# Designing a minibinder against holo-[acyl-carrier-protein] synthase

The target is holo-[acyl-carrier-protein] synthase from Pseudomonadota, the enzyme that attaches a phosphopantetheine arm to acyl carrier protein. The site spans several helices, a strand and a glycine-rich loop, mixing aromatic and charged side chains.

Target sequence: MIIGIGCDIVSVSRIKQAVESYGERFLKRIYTAHELARAPKGEQRYNYLAKRFAAKEALAKAMGTGIGAAIAFADIEVYNHESGAPGLRLLNDLALASDAVLHLSLADDAGMAQAYVIIEKR

Starting binder, 84 residues: MARRLIRELARELRAQGVDDEEGAYRIVRERIADPRVARYFAGVVLAFFYLTPNGSEEDEEQEAERLEGRIRANPLLREYFRSQ

Computed backbone of the complex, before any changes:
Amino acid sequence: MIIGIGCDIVSVSRIKQAVESYGERFLKRIYTAHELARAPKGEQRYNYLAKRFAAKEALAKAMGTGIGAAIAFADIEVYNHESGAPGLRLLNDLALASDAVLHLSLADDAGMAQAYVIIEKR
Amino acid sequence: MARRLIRELARELRAQGVDDEEGAYRIVRERIADPRVARYFAGVVLAFFYLTPNGSEEDEEQEAERLEGRIRANPLLREYFRSQ
Repeated sequence: MIIGIGCDIVSVSRIKQAVESYGERFLKRIYTAHELARAPKGEQRYNYLAKRFAAKEALAKAMGTGIGAAIAFADIEVYNHESGAPGLRLLNDLALASDAVLHLSLADDAGMAQAYVIIEKR
Repeated sequence: MARRLIRELARELRAQGVDDEEGAYRIVRERIADPRVARYFAGVVLAFFYLTPNGSEEDEEQEAERLEGRIRANPLLREYFRSQ
């Protein structure tokens, strides 16, 4: 049963501006250490960061207030399955029921990053 | 009213040199008494703060509009701002 859906679109250049202006303060507030360690160098870095920012915004929209306490973006981790497909997990136990499954789809084009999140209860 | 309040509170964060979630929450609580509403709204204000570092009117307008999506998706925020 689908119990939540959310989407978000964010400008890659706005993420770049945030990184340039605030550096580690912004990065550590939004991204997990694992996500930062895997961030590409060079031109694709900000697309990577923007997609993950959009994913966390989309999850926040999908959750609303009925799923648990407010969660920090650094407690949300975007990862890749062995297939290469993106996934979401929460790093603490407080936000979702144990039978909830998170689904994620990511895209970027023309300087924009997009994410969709579905919360499924099995 | 939510867009105006987002901009005002982000400006207050800049004036006080605040860029963290607890500091943002403290500032938001000066305008919003309900601690759960204030906690969620602090996240919205802080996102606006980070994604509009240069303060251009166009960037602020676009970002505030995008972040209203978070307000509409959160029943506590939606209800709070609907009564305004």

All structures and binding effects here are calculated, with no experimental measurement. Each step edits the best design so far, the incumbent, and is compared with it. Both chains have an R14, so watch which is meant.

## The acidic patch and the rim at target Y22

Step 1, Y50V+R66Y, is predicted to weaken binding sharply. In the incumbent, Y50 on helix 3 lies against target Y22, F26 and R29, while R66 on helix 4 forms salt bridges with target D8 and E57. The variant has no reliable placement, plausibly because valine lacks the reach and tyrosine the charge.

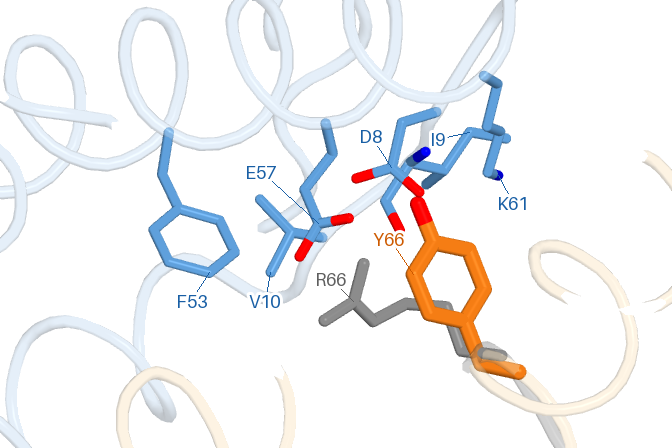
R66Y overlaid on the earlier pose near target D8, V10 and E57, with the old side chain gray, the new one orange and target residues blue. Throughout, dashed lines are the polar contacts of just the one model drawn; the text goes by what most predictions agree on, which may be fewer bonds.

With R14K+R66Y+R70K in step 2, the modelled interface deteriorates badly, and its geometry is uncertain. Binder R14 had hydrogen-bonded to target Y22, and R70 had paired with target E57. Lysine keeps the charge at both positions, but R66Y again removes a positive partner for the acidic patch.

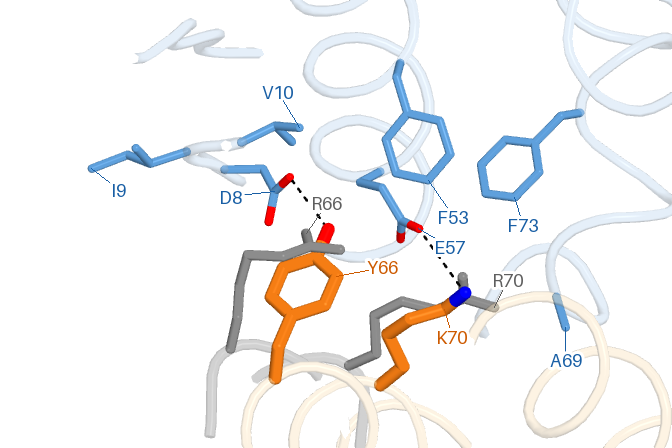
R66Y and R70K near target D8, V10 and E57.

Step 3, V44I+F49Y+S56R, is favored by the calculation and becomes the incumbent. Y49 rests against target Y22 as phenylalanine did, while positions 44 and 56 make no consistent target contact before or after. The contacts do not explain the gain.

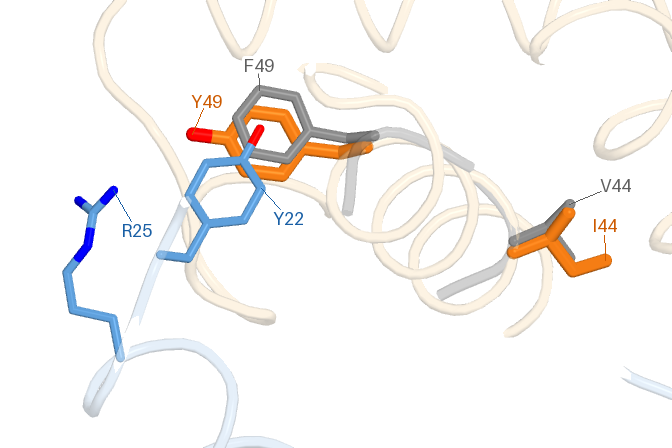
F49Y and V44I with target Y22 and R25.

Predicted binding is much weaker in step 4, Y49W+L67I, which yields no dependable pose. Tryptophan may be too bulky for the spot Y49 fills beside target Y22. Alternatively, β-branched isoleucine may disturb helix 4, where L67 only grazed target E57.

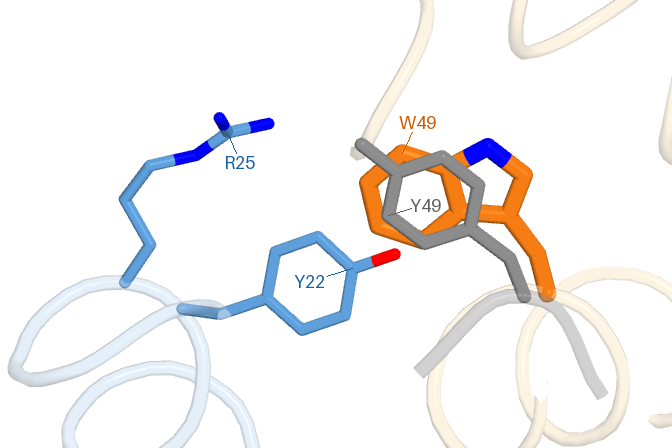
Y49W beside target Y22 and R25.

Step 5 brings E21D+R66Q+L67N, and the calculation strongly disfavors it. D21 on helix 2 gains a salt bridge with target R29, but neutral Q66 loses those with target D8 and E57, and N67 makes no lasting contact. Giving up charge pairing at the acidic patch is a likely cost.

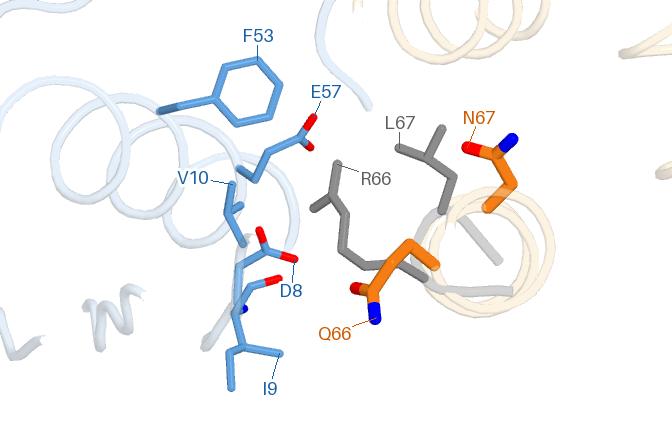
R66Q and L67N near target D8, I9 and E57.

## The target's arginines and the edges of the site

In step 6, D19E+D20E+E63G, the modelled interface deteriorates severely and no trustworthy pose emerges. Loop residue D19 had paired with target R25, D20 had brushed target R29, and E63 had paired with target R14. Glycine removes that last charge and may loosen helix 4, while the longer glutamates could misalign the loop.

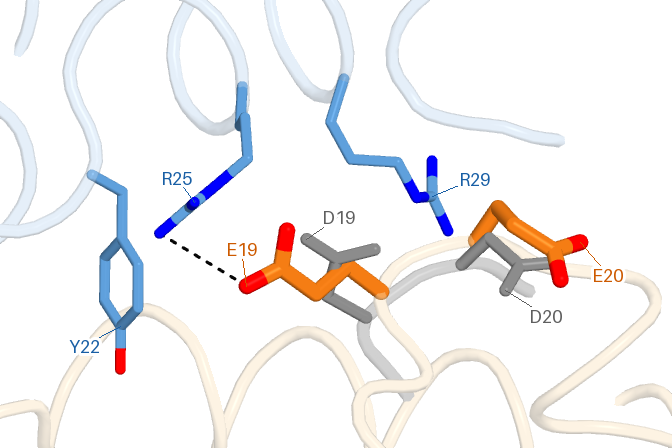
D19E and D20E near target R25 and R29.

R14K+D20N+A73R, step 7, is predicted to weaken binding greatly. Binder K14 loses arginine's hydrogen bond to target Y22, and N20 stays marginal beside target R29. R73 reaches the backbone of target I5 but still lies against target K61. That pairing of positive charges may be costly, though the contacts give no clear cause.

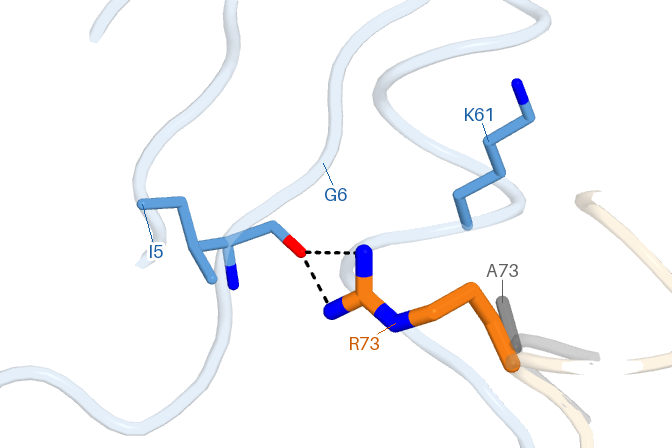
A73R with target I5, G6 and K61.

The calculation heavily disfavors step 8, Y40N+Y49I+P53V. Y40 on helix 3 had covered target T65, A69 and A70 and hydrogen-bonded to the G68 backbone; asparagine only skims that loop. I49 largely loses target Y22, and V53 keeps target S21 and Y22 but loses Q17. The shorter replacements for the tyrosines seem to leave surface uncovered.

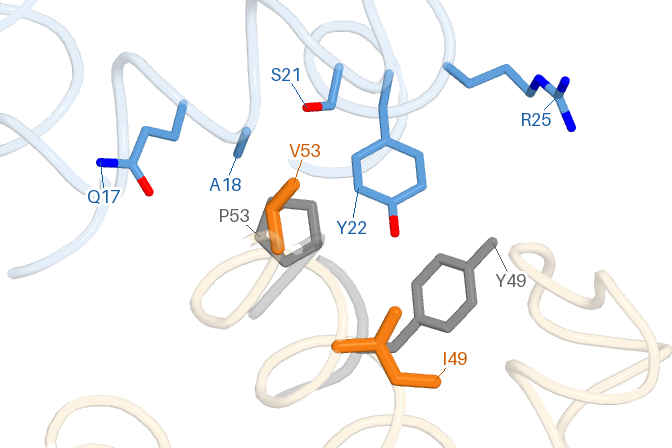
P53V and Y49I near target Q17, S21 and Y22.

For step 9, E21A+A47Y, predicted binding is far weaker. A21 remains peripheral, while Y47 on helix 3 reaches target I30 and F73. Elsewhere, Y40 loses target T65 and R66 loses target V10, suggesting that the large ring gains its contacts by shifting the binder.

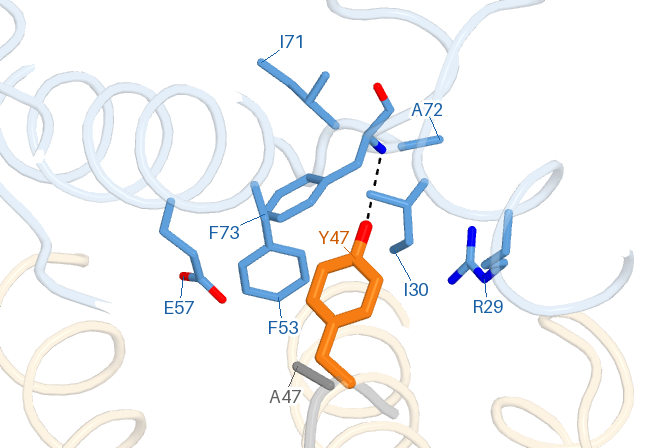
A47Y among target I30, F53, E57 and F73.

## The aromatic patch and the glycine-rich loop

Step 10, R39M+Y50Q+A73M, is predicted to weaken binding substantially. The methionines keep the contacts of the residues they replace. Q50 still meets target F26 and R29 but loses Y22, and neighboring L51 loses target F26. A flat ring probably fills this patch better than a flexible amide.

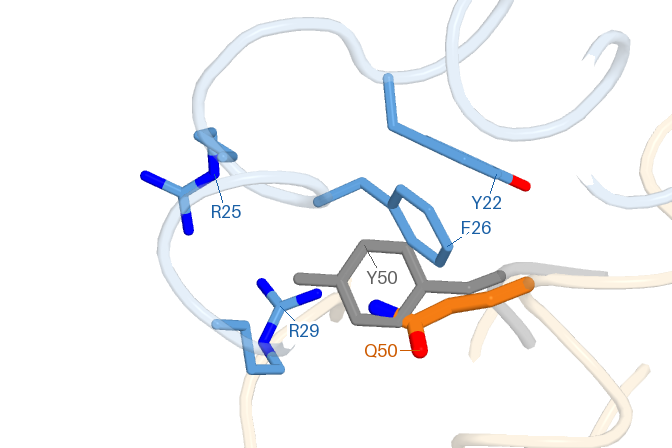
Y50Q with target Y22, F26 and R29.

The modelled interface deteriorates drastically with Y50H+P53R+A73G in step 11, leaving the binder's position unresolved. Histidine is smaller and more polar than Y50, arginine replaces a rigid proline lying against target Q17, S21 and Y22, and glycine removes the methyl group that met target K61. Any of these could contribute.

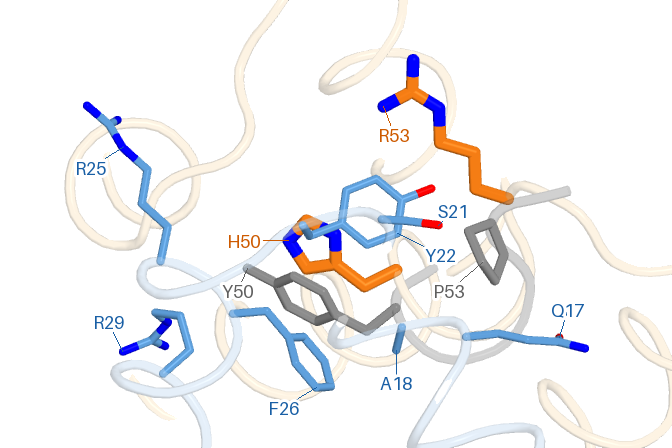
Y50H and P53R near target Q17, S21, Y22 and F26.

Step 12, E21Y+Y40R+D59Y, is strongly disfavored by the calculation and has no credible pose. E21 had little contact to lose. Y40R, however, takes the ring off the target's glycine-rich loop, and D59Y removes the acid that paired with target R14.

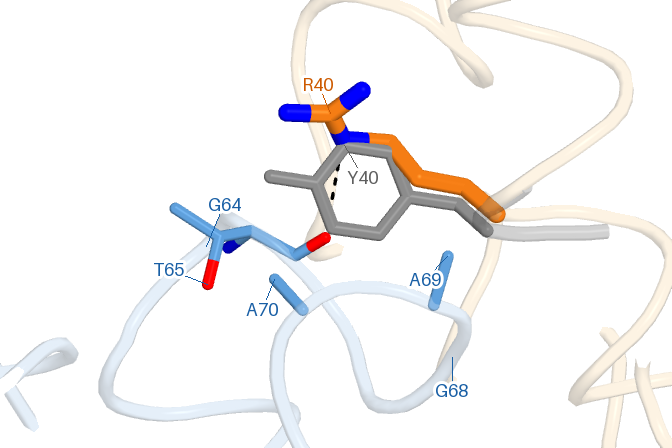
Y40R beside target T65, G68, A69 and A70.

With R14K+P53D+L67M in step 13, predicted binding is much weaker, again without a settled pose. Binder R14 had bonded to target Y22, and L67 was marginal. Aspartate puts a charge where proline sat against target Q17, S21 and Y22, which may be a poor fit.

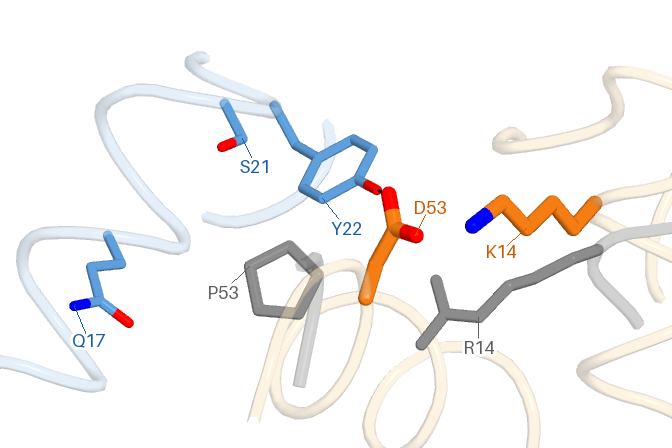
P53D and binder R14K near target Q17, S21 and Y22.

## Around target R29, E57 and F73

Step 14, R14K+E21P+A24V, is predicted to strengthen binding and is carried forward. P21 settles against target R29, and D19 gains a salt bridge with that arginine, while V24 makes no regular target contact. Proline may stiffen this part of the binder helpfully, though no edit is isolated. K14 loses the hydrogen bond to target Y22, so that bond appears dispensable and R14K need not explain the earlier losses.

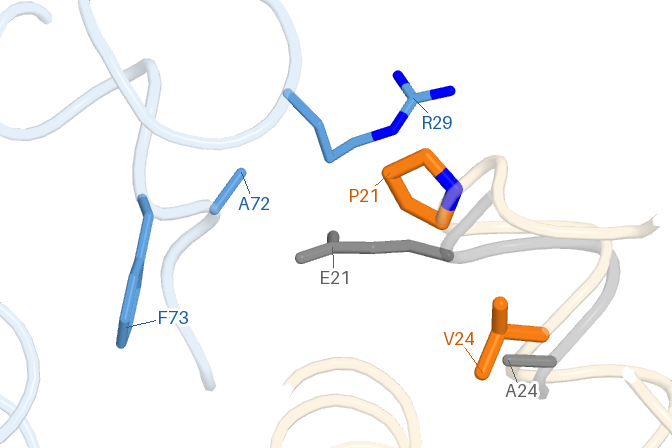
E21P and A24V with target R29, A72 and F73.

In step 15, D20N+Y40I+R66K, the modelled interface deteriorates markedly. N20 remains marginal. I40 keeps only T65 on the target loop and loses the backbone hydrogen bond. K66 pairs with target D8 and bonds to the I9 backbone but loses E57 and V10, suggesting that arginine's broad head spans the acids better than lysine's tip.

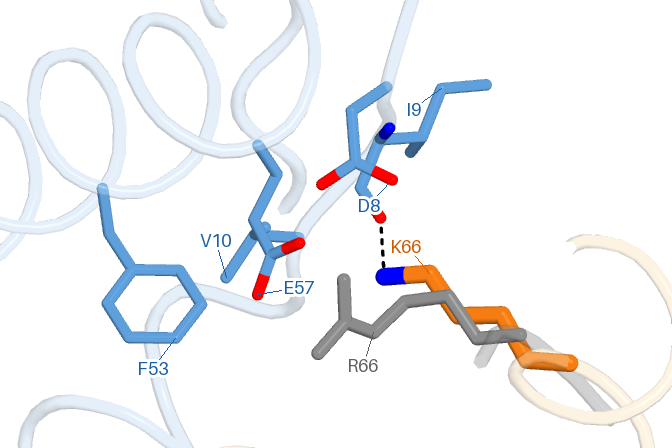
R66K near target D8, I9, V10 and E57.

Predicted binding is stronger with A47E+E68L in step 16, and both edits are kept. E47 lies against target F73 but also near target E57, a like charge expected to repel it. L68 makes no consistent target contact. Y40 gains contact with target I67 and G68 and a hydrogen bond to the G66 backbone, while D19 loses its salt bridge with target R29. Closer loop coverage may outweigh the costs, but neither edit can be credited alone.

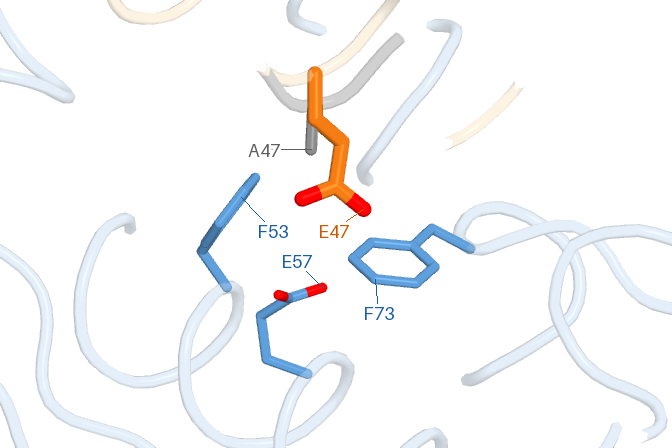
A47E with target F53, E57 and F73.

## The whole interface

The best design combines V44I+F49Y+S56R, R14K+E21P+A24V and A47E+E68L. Its predicted binding is far stronger than the start's, and its interface is modelled with confidence.

Final binder: MARRLIRELARELKAQGVDDPEGVYRIVRERIADPRVARYFAGIVLEFYYLTPNGREEDEEQEAERLLGRIRANPLLREYFRSQ

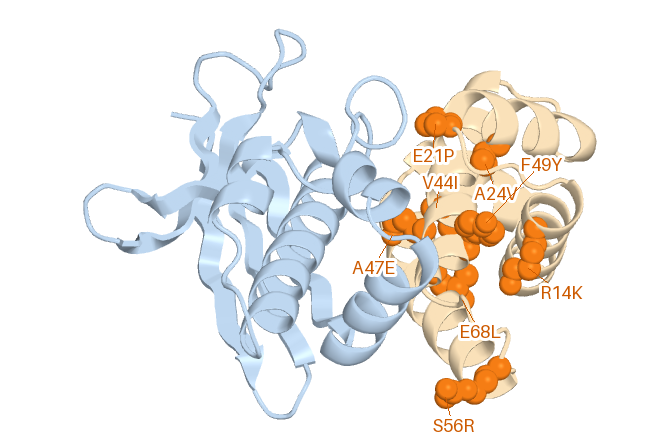
The final complex, with the target pale blue, the binder pale orange and side chains that differ from the start as orange spheres.

Because the edits came in groups, the preferences at each position are inferences. The predictions favor tyrosine at binder position 40 to cover the target's glycine-rich loop, and tyrosines at 49 and 50 against target Y22. Beside them, L51 meets target F26 and F53, and P53 fits against target Q17, S21 and Y22. Proline at 21 suits target R29.

They also favor matched charges: binder R66 and R70 at the acidic patch of target D8 and E57, binder D59 and E63 around target R14, and binder D19 at target R25. Binder E47 is a tolerated exception.

Avoid shrinking the tyrosines, replacing P53, removing the acids facing target R14, or swapping R66, even for lysine. Be wary of a large ring at 47, since the design that gained contacts that way was still disfavored by the calculation.